Binding a Minibinder to a YjbF Family Lipoprotein

The site on this target, a YjbF family lipoprotein from Pseudomonadaceae, posed a mixed chemical problem. Its helices offered mostly nonpolar side chains, while its strands interspersed leucine and valine with glutamine and arginine. A binder had to bury the greasy surfaces without leaving polar groups stripped of water and unpaired.

Target sequence: MNAYRLLALGVLACALSACNPLMQASLSTLGASFSSPAPLELTRAQVNSLPYYQIEITTQYGSAVMALVRTQGDLQYWQASSRQLLLLQDGVVVRTLGFPDDLLGTRLVPGSPFVTGLQHVGEDQASQRWIDLGPGYLLDVPLTGNLRRAGIETVHILDQDHRLLRIDERLSAPVKGMAATNSYWVDPNDGFILQSRQQVTPSLNVTITQLRPLRSLP

Starting binder, 67 residues with two helices: HHHHGEPMTPEEFLEFQEQFEKLREATIRYFREELGASEADEADVRELFAQVNEALLHQYLAALQAQ

Computed backbone of the complex, before any changes:
Amino acid sequence: MNAYRLLALGVLACALSACNPLMQASLSTLGASFSSPAPLELTRAQVNSLPYYQIEITTQYGSAVMALVRTQGDLQYWQASSRQLLLLQDGVVVRTLGFPDDLLGTRLVPGSPFVTGLQHVGEDQASQRWIDLGPGYLLDVPLTGNLRRAGIETVHILDQDHRLLRIDERLSAPVKGMAATNSYWVDPNDGFILQSRQQVTPSLNVTITQLRPLRSLP
Amino acid sequence: HHHHGEPMTPEEFLEFQEQFEKLREATIRYFREELGASEADEADVRELFAQVNEALLHQYLAALQAQ
């Protein structure tokens, strides 16, 4: 360990010791930080070794694993080790924090296809929501969509192939950059979304992959 | 609600992570400006902070599950 790592470790020990009792295990955390480097490839065994639900999120900035830290009804809070938080409601990204161009909020129409099940979507089904965009402080932006079935595809997740139904949602909005197509790969039996690609804000497109899902049955 | 000893909320933990990032940058700036740390030394320190940050998330998750 070079001198700068040792000095930085000292800084961390002092700062974390000044924290509230919740951080009392911080010194053991610092000791564990000298552990083996992270594996090069994410595996089912590695995912299952951790006692929490996990998704993988991929953006133009890279990929990260997020853990489920809270639920409020159908609203799920997903948190990365970096300073990023992503909220999902019925599989839709409804809020983000810690991205350069955050989605501040979303209001979904009640009884949406995301609640009743995307596996039931036919040729031409409407979706509707209103979003609040951080840059420019654009509030109550209408986001309309046209949902349609795009067929069965094989999606590889960790060590397994899944035969999933792709549902596309072609978006329209009075904001440049939100006229995009979202995709949802769902289990055709119950509509659970195992993977999605969503235009969250004009500059933020995310792919979300379920690794260890919180899965509820209707 | 005023429950002493409960884990941080996600929003509180996010704020903690922001302070952690500020500490990282202040530490690196001090090492560079006052101690003459090289770019390689700065990268080493960033890696240490990243490892600790991930471990702190796992500790936070463990605290949530203990509730």
């Amino acid at each position: 360990m070079n001198a700068y790592r040792l000095l930085a470790l000292g800084v961390l020990a002092c700062a974390l010791s000044a924290c509230n009792p919740l951080m009392q295990a911080s010194l053991s955390t610092l000791g564990a930080s000298f552990s083996s480097p992270a594996p090069l490839e994410l595996t089912r065994a590695q995912v299952n070794s951790l006692p929490y639900y996990q998704i993988e999120i991929t953006t133009q900035y890279g990929s990260a694993v997020m853990a489920l830290v809270r639920t409020q009804g159908d609203l799920q809070y997903w948190q990365a080790s970096s300073r990023q938080l992503l909220l999902l409601q019925d599989g839709v990204v409804v809020r983000t924090l810690g991205f350069p161009d955050d989605l501040l909020g979303t209001r979904l129409v009640p009884g949406s296809p995301f609640v009743t099940g995307l596996q039931h979507v036919g040729e031409d089904q409407a979706s509707q929501r209103w979003i609040d965009l951080g840059p420019g402080y654009l509030l109550d932006v209408p986001l309309t969509g046209n949902l349609r079935r795009a067929g069965i595809e094989t999606v590889h997740i960790l060590d397994q192939d899944h035969r999933l139904l792709r549902i596309d949602e072609r978006l329209s909005a009075p904001v440049k950059g939100m006229a995009a197509t979202n995709s949802y790969w769902v289990d055709p039996n119950d509509g659970f979304i195992l993977q999605s690609r969503q235009q969250v804000t004009p500059s933020l497109n995310v792919t979300i992959t379920q690794l260890r899902p919180l899965r509820s049955l209707p | 609600h005023h429950h002493h000893g409960e884990p941080m909320t996600p929003e509180e933990f996010l704020e903690f992570q922001e302070q952690f990032e500020k500490l990282r940058e202040a530490t690196i700036r001090y090492f560079r400006e006052e101690l003459g740390a090289s770019e390689a030394d700065e990268a080493d320190v960033r890696e240490l902070f990243a490892q600790v940050n991930e471990a702190l998330l796992h500790q936070y998750l463990a605290a949530l599950q203990a509730q």

All structures and effects described here came from computation, and none from experiment.

1. The first candidate carried Phe31→Tyr in binder helix 1, where phenylalanine lay against target Tyr4, Leu7 and Ala8. The predicted effect on binding was favorable, and this became the running best. The binder shifted, Tyr31 had no stable partner, and binder Leu48 and Val52 left target Leu12. The contacts did not explain the gain.

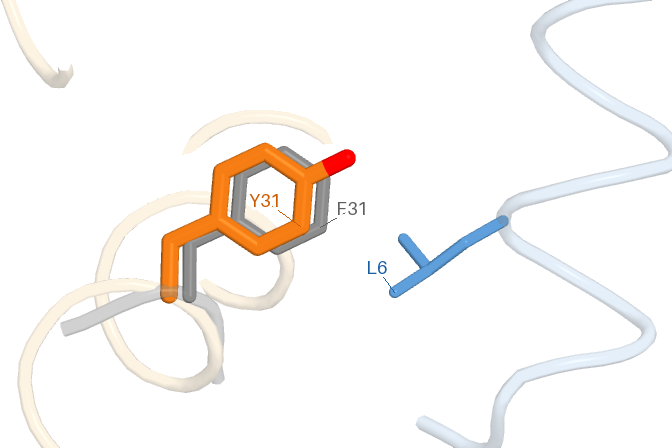
Phe31→Tyr with target Leu6, showing the old side chain in gray, the new in orange and the target in blue. These views use one predicted model apiece and draw its polar contacts as dashes; the description keeps to bonds found in a majority of the models.

2. Gln17→Glu altered a helix 1 residue that hydrogen-bonded to target Gln79 and the Ala80 backbone and rested on Arg83. Due to this replacement, the modelled interaction was severely undermined. No reliable binding arrangement emerged. Glutamate lacks glutamine's amide donor, so it probably could not satisfy the same partners.

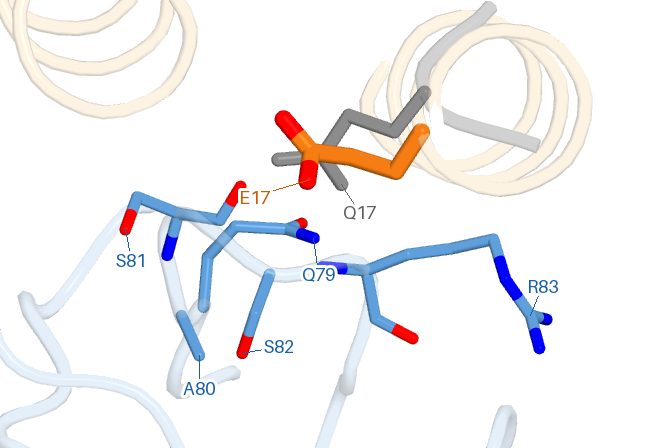
Gln17→Glu with the target stretch from Gln79 to Arg83.

3. Ala37→Met lengthened a residue in the binder's connecting loop that had no consistent target contact. According to the prediction, the variant bound about as well as the running best, which was retained. Methionine reached target Tyr4, and binder Leu48 and Val52 regained nonpolar contacts, without evident benefit.

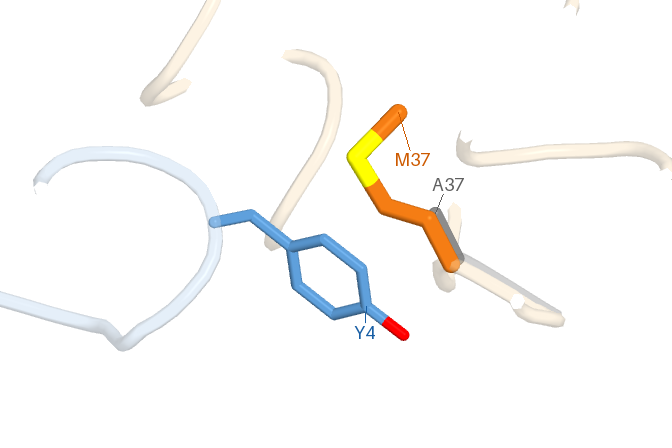
Ala37→Met with target Tyr4.

4. Phe49→Leu removed a helix 2 ring that had no steady partner on the target. Here, predicted binding suffered greatly, and the binder could not be placed with confidence. Direct contacts offered no explanation, though the ring may have supported the binder's own fold.

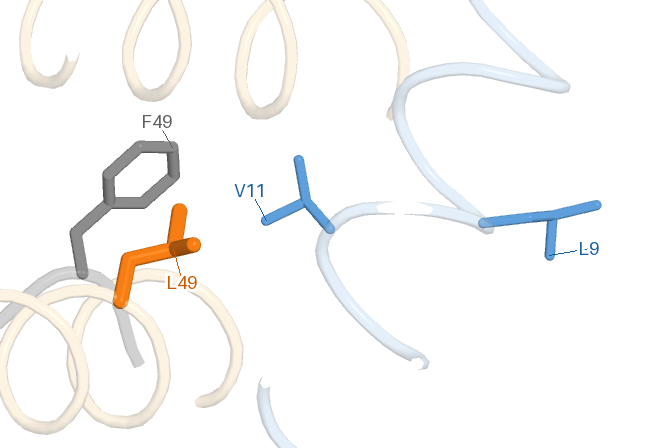
Phe49→Leu with target Leu9 and Val11.

5. Glu11→Trp replaced a helix 1 residue that only grazed target Arg70 and Tyr77. The variant was computed to bind far less strongly than the running best. Its placement was uncertain. Perhaps the indole was too bulky, or a useful negative charge near the arginine was lost.

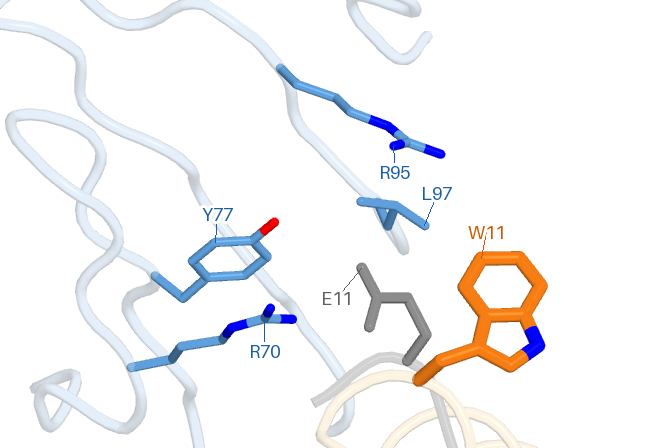
Glu11→Trp with target Arg70, Tyr77, Arg95 and Leu97.

6. Leu61→Lys changed a helix 2 residue seated against target Tyr52 and Ala67. Applied to the running best, it strongly disfavored predicted binding. No dependable complex resulted, plausibly because burying a charge on this largely nonpolar patch was costly.

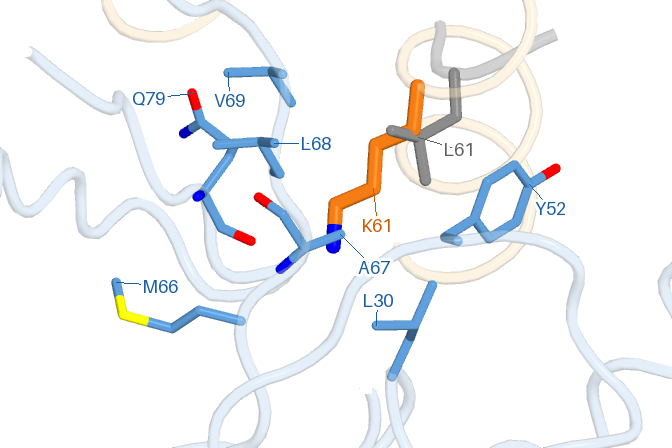
Leu61→Lys with target residues including Tyr52, Ala67 and Val69.

7. Glu54→Tyr replaced a helix 2 residue that touched target Ala25, Leu30 and Gly31 and hydrogen-bonded to Ser28. The computed effect on binding was highly detrimental. The model settled on no convincing position; crowding by the ring and loss of the carboxylate were both possible causes.

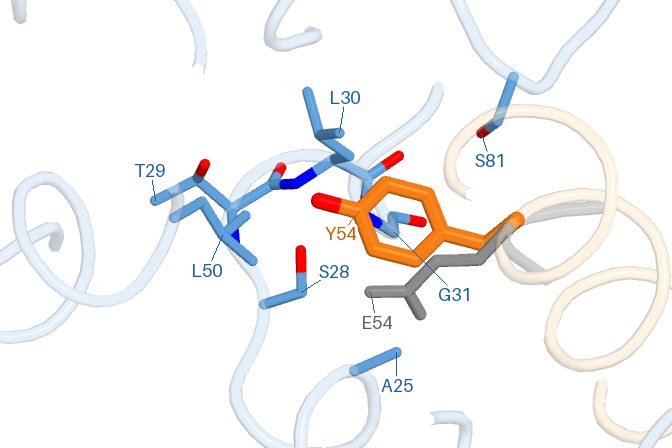
Glu54→Tyr with target residues including Ala25, Ser28, Leu30 and Gly31.

8. Phe13→Val shortened a helix 1 side chain that leaned on target Gln79. With this replacement, the predicted interaction was greatly weakened. The new contacts could not be assigned reliably. Valine's short reach and poor helix propensity may both have contributed.

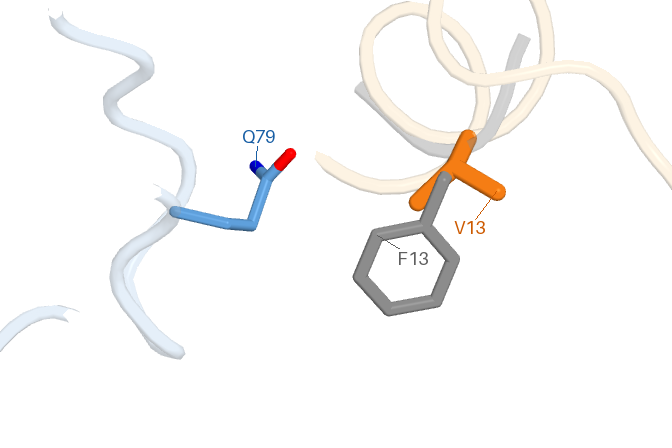
Phe13→Val with target Gln79.

9. Glu18→Gln neutralized a helix 1 residue lying against target Arg83. According to the prediction, the variant bound worse than the running best. The binder moved, Gln18 merely brushed target Val69 and Thr71, and binder His58 and Gln65 lost packing on target Leu50 and Tyr52, respectively. Attraction to the arginine had probably helped position the helix.

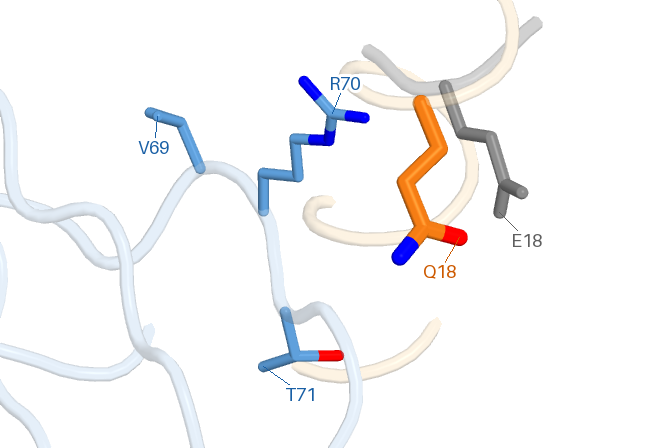
Glu18→Gln with target Val69, Arg70 and Thr71.

10. Glu54→Ser put a small residue where glutamate had bonded to target Ser28 and touched its neighbors. In this case, modelled binding suffered badly, and the binding geometry was unresolved. Since both serine and tyrosine fared poorly, loss of glutamate's charge or hydrogen bond seemed a likelier cause than crowding alone.

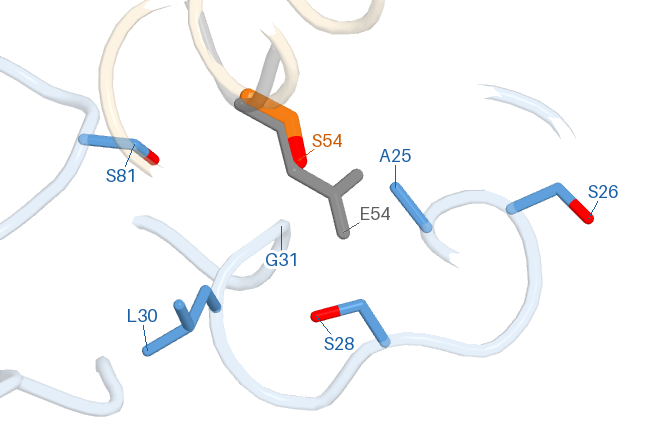
Glu54→Ser with target residues including Ala25, Ser28, Leu30 and Gly31.

11. Leu14→Phe enlarged a helix 1 residue nestled against target Arg83, Gln84 and Leu97. The variant was predicted to bind more strongly than the running best and took its place. In a shifted arrangement, Phe14 kept those partners, reached target Gly98 and formed a backbone hydrogen bond to Arg83, while binder Glu15 gained a salt bridge to that arginine. The broader ring probably covered this patch more fully.

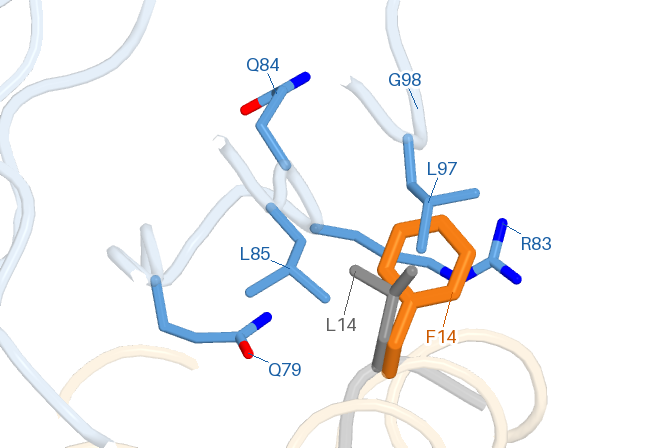
Leu14→Phe with target residues including Arg83, Gln84, Leu97 and Gly98.

12. Ala37→Met was tried on the Phe14 background, where the loop alanine still lacked a stable partner. Applied to the running best, it was essentially binding-neutral in the model and was not kept. Methionine again met target Tyr4, and binder Leu23 and Tyr31 gained contacts as the binder shifted. Binder Glu54 left target Leu30 and Gly31, so gains and losses may have cancelled.

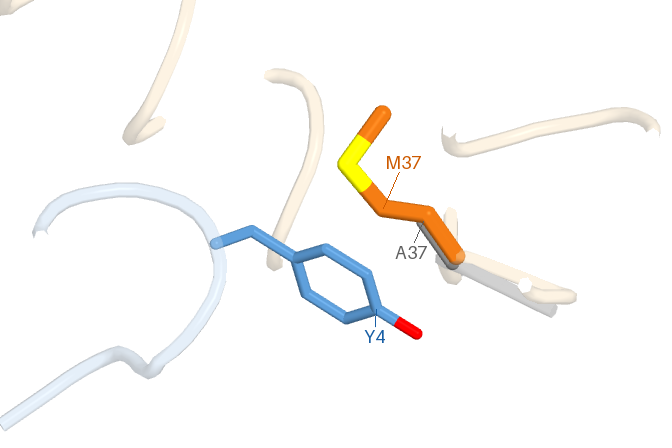
Ala37→Met with target Tyr4.

13. Gln65→Ala trimmed a helix 2 residue that hydrogen-bonded to the backbone of target Pro51 and lay against Tyr52. The predicted effect was strongly detrimental. Alanine held no lasting contact, the binder shifted, and its Glu15 lost the salt bridge to target Arg83. The amide had likely anchored this end of the helix.

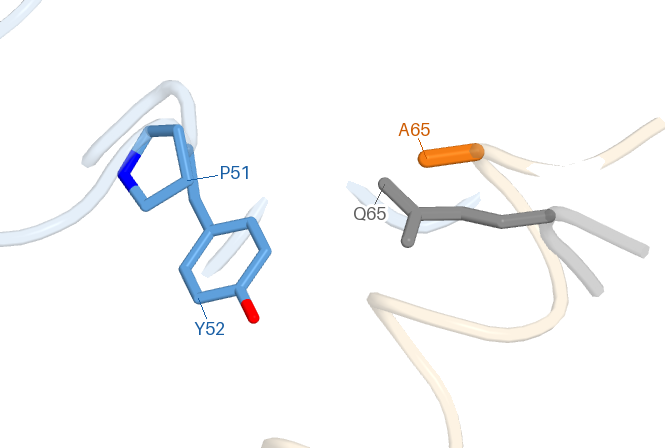
Gln65→Ala with target Pro51 and Tyr52.

14. Leu57→Tyr changed a helix 2 residue touching target Leu30, Gln79, Ala80 and Ser81. Due to this replacement, the computed interaction was reinforced, giving a new running best. Tyrosine kept the last three partners and hydrogen-bonded to the Gln79 backbone, probably suiting this polar stretch better than leucine. As the binder shifted, its Pro10, Phe20 and Leu23 gained contacts, while its Phe13 left target Gln79 and its Glu15 lost the salt bridge.

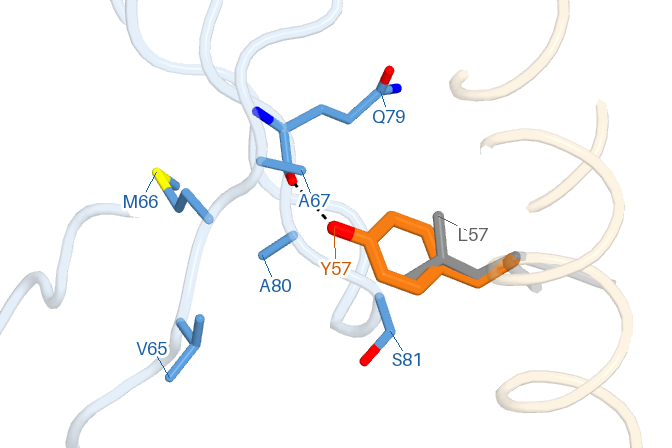
Leu57→Tyr with target residues including Ala67, Gln79, Ala80 and Ser81.

15. Tyr31→Phe removed the hydroxyl from a residue that by then lay on target Tyr4, Leu7 and Ala8 and hydrogen-bonded to the backbone of the latter two. According to the prediction, the variant bound much like the running best, so tyrosine stayed. Phenylalanine preserved the packing, suggesting that the hydroxyl added little in this background despite the earlier gain.

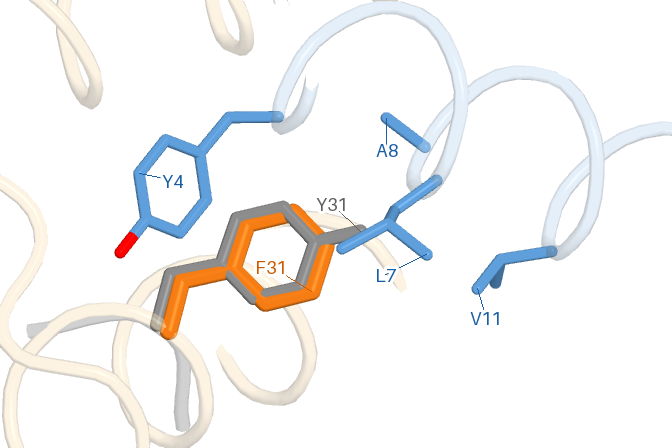
Tyr31→Phe with target Tyr4, Leu7, Ala8 and Val11.

16. Phe14→Ala removed the ring covering target Arg83, Leu85, Leu97 and Gly98. Here, predicted binding suffered heavily. Alanine only skimmed target Gln79, Arg83 and Leu97, and new contacts elsewhere, including a salt bridge from binder Glu21 to target Arg83, did not compensate. Together with the leucine comparison, this suggested that position 14 rewarded nonpolar bulk.

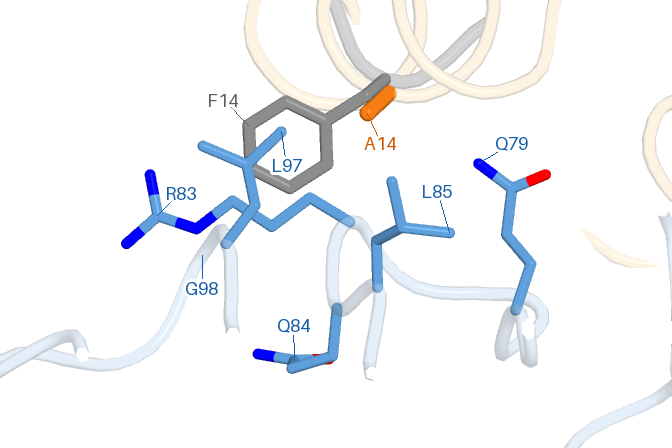
Phe14→Ala with target residues including Arg83, Leu85, Leu97 and Gly98.

The overall best was candidate 14, carrying Leu14→Phe + Phe31→Tyr + Leu57→Tyr. It had a confidently modelled interface and was predicted to bind far better than the start.

Final sequence: HHHHGEPMTPEEFFEFQEQFEKLREATIRYYREELGASEADEADVRELFAQVNEALYHQYLAALQAQ

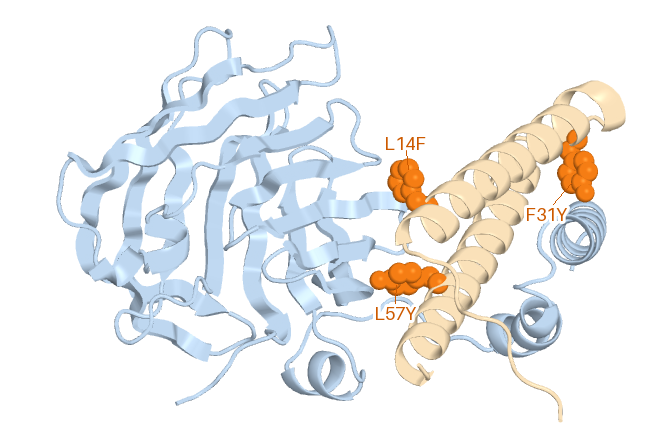
The final complex, with the target in pale blue, the binder in pale orange and side chains differing from the start as orange spheres.

Against the target's strands, the predictions favored a large nonpolar ring at binder position 14, tyrosine at 57 for both packing and a backbone hydrogen bond, and nonpolar leucine at 61. They favored glutamine at binder positions 17 and 65 to pair with the target backbone, and glutamate at 11, 18 and 54, which in the final model met target Arg70, Arg83 and Ser81, respectively. Along the target's N-terminal helix, binder Phe20, Leu23, Leu48 and Val52 supplied nonpolar packing, though they were never varied, and either tyrosine or phenylalanine ultimately served at 31.

On the binder, the predictions disfavored shrinking the rings at 13, 14 or 49, introducing the charges tested at 17 and 61, trimming Gln65, or giving up those glutamates. Methionine at 37 added contact without improving predicted binding.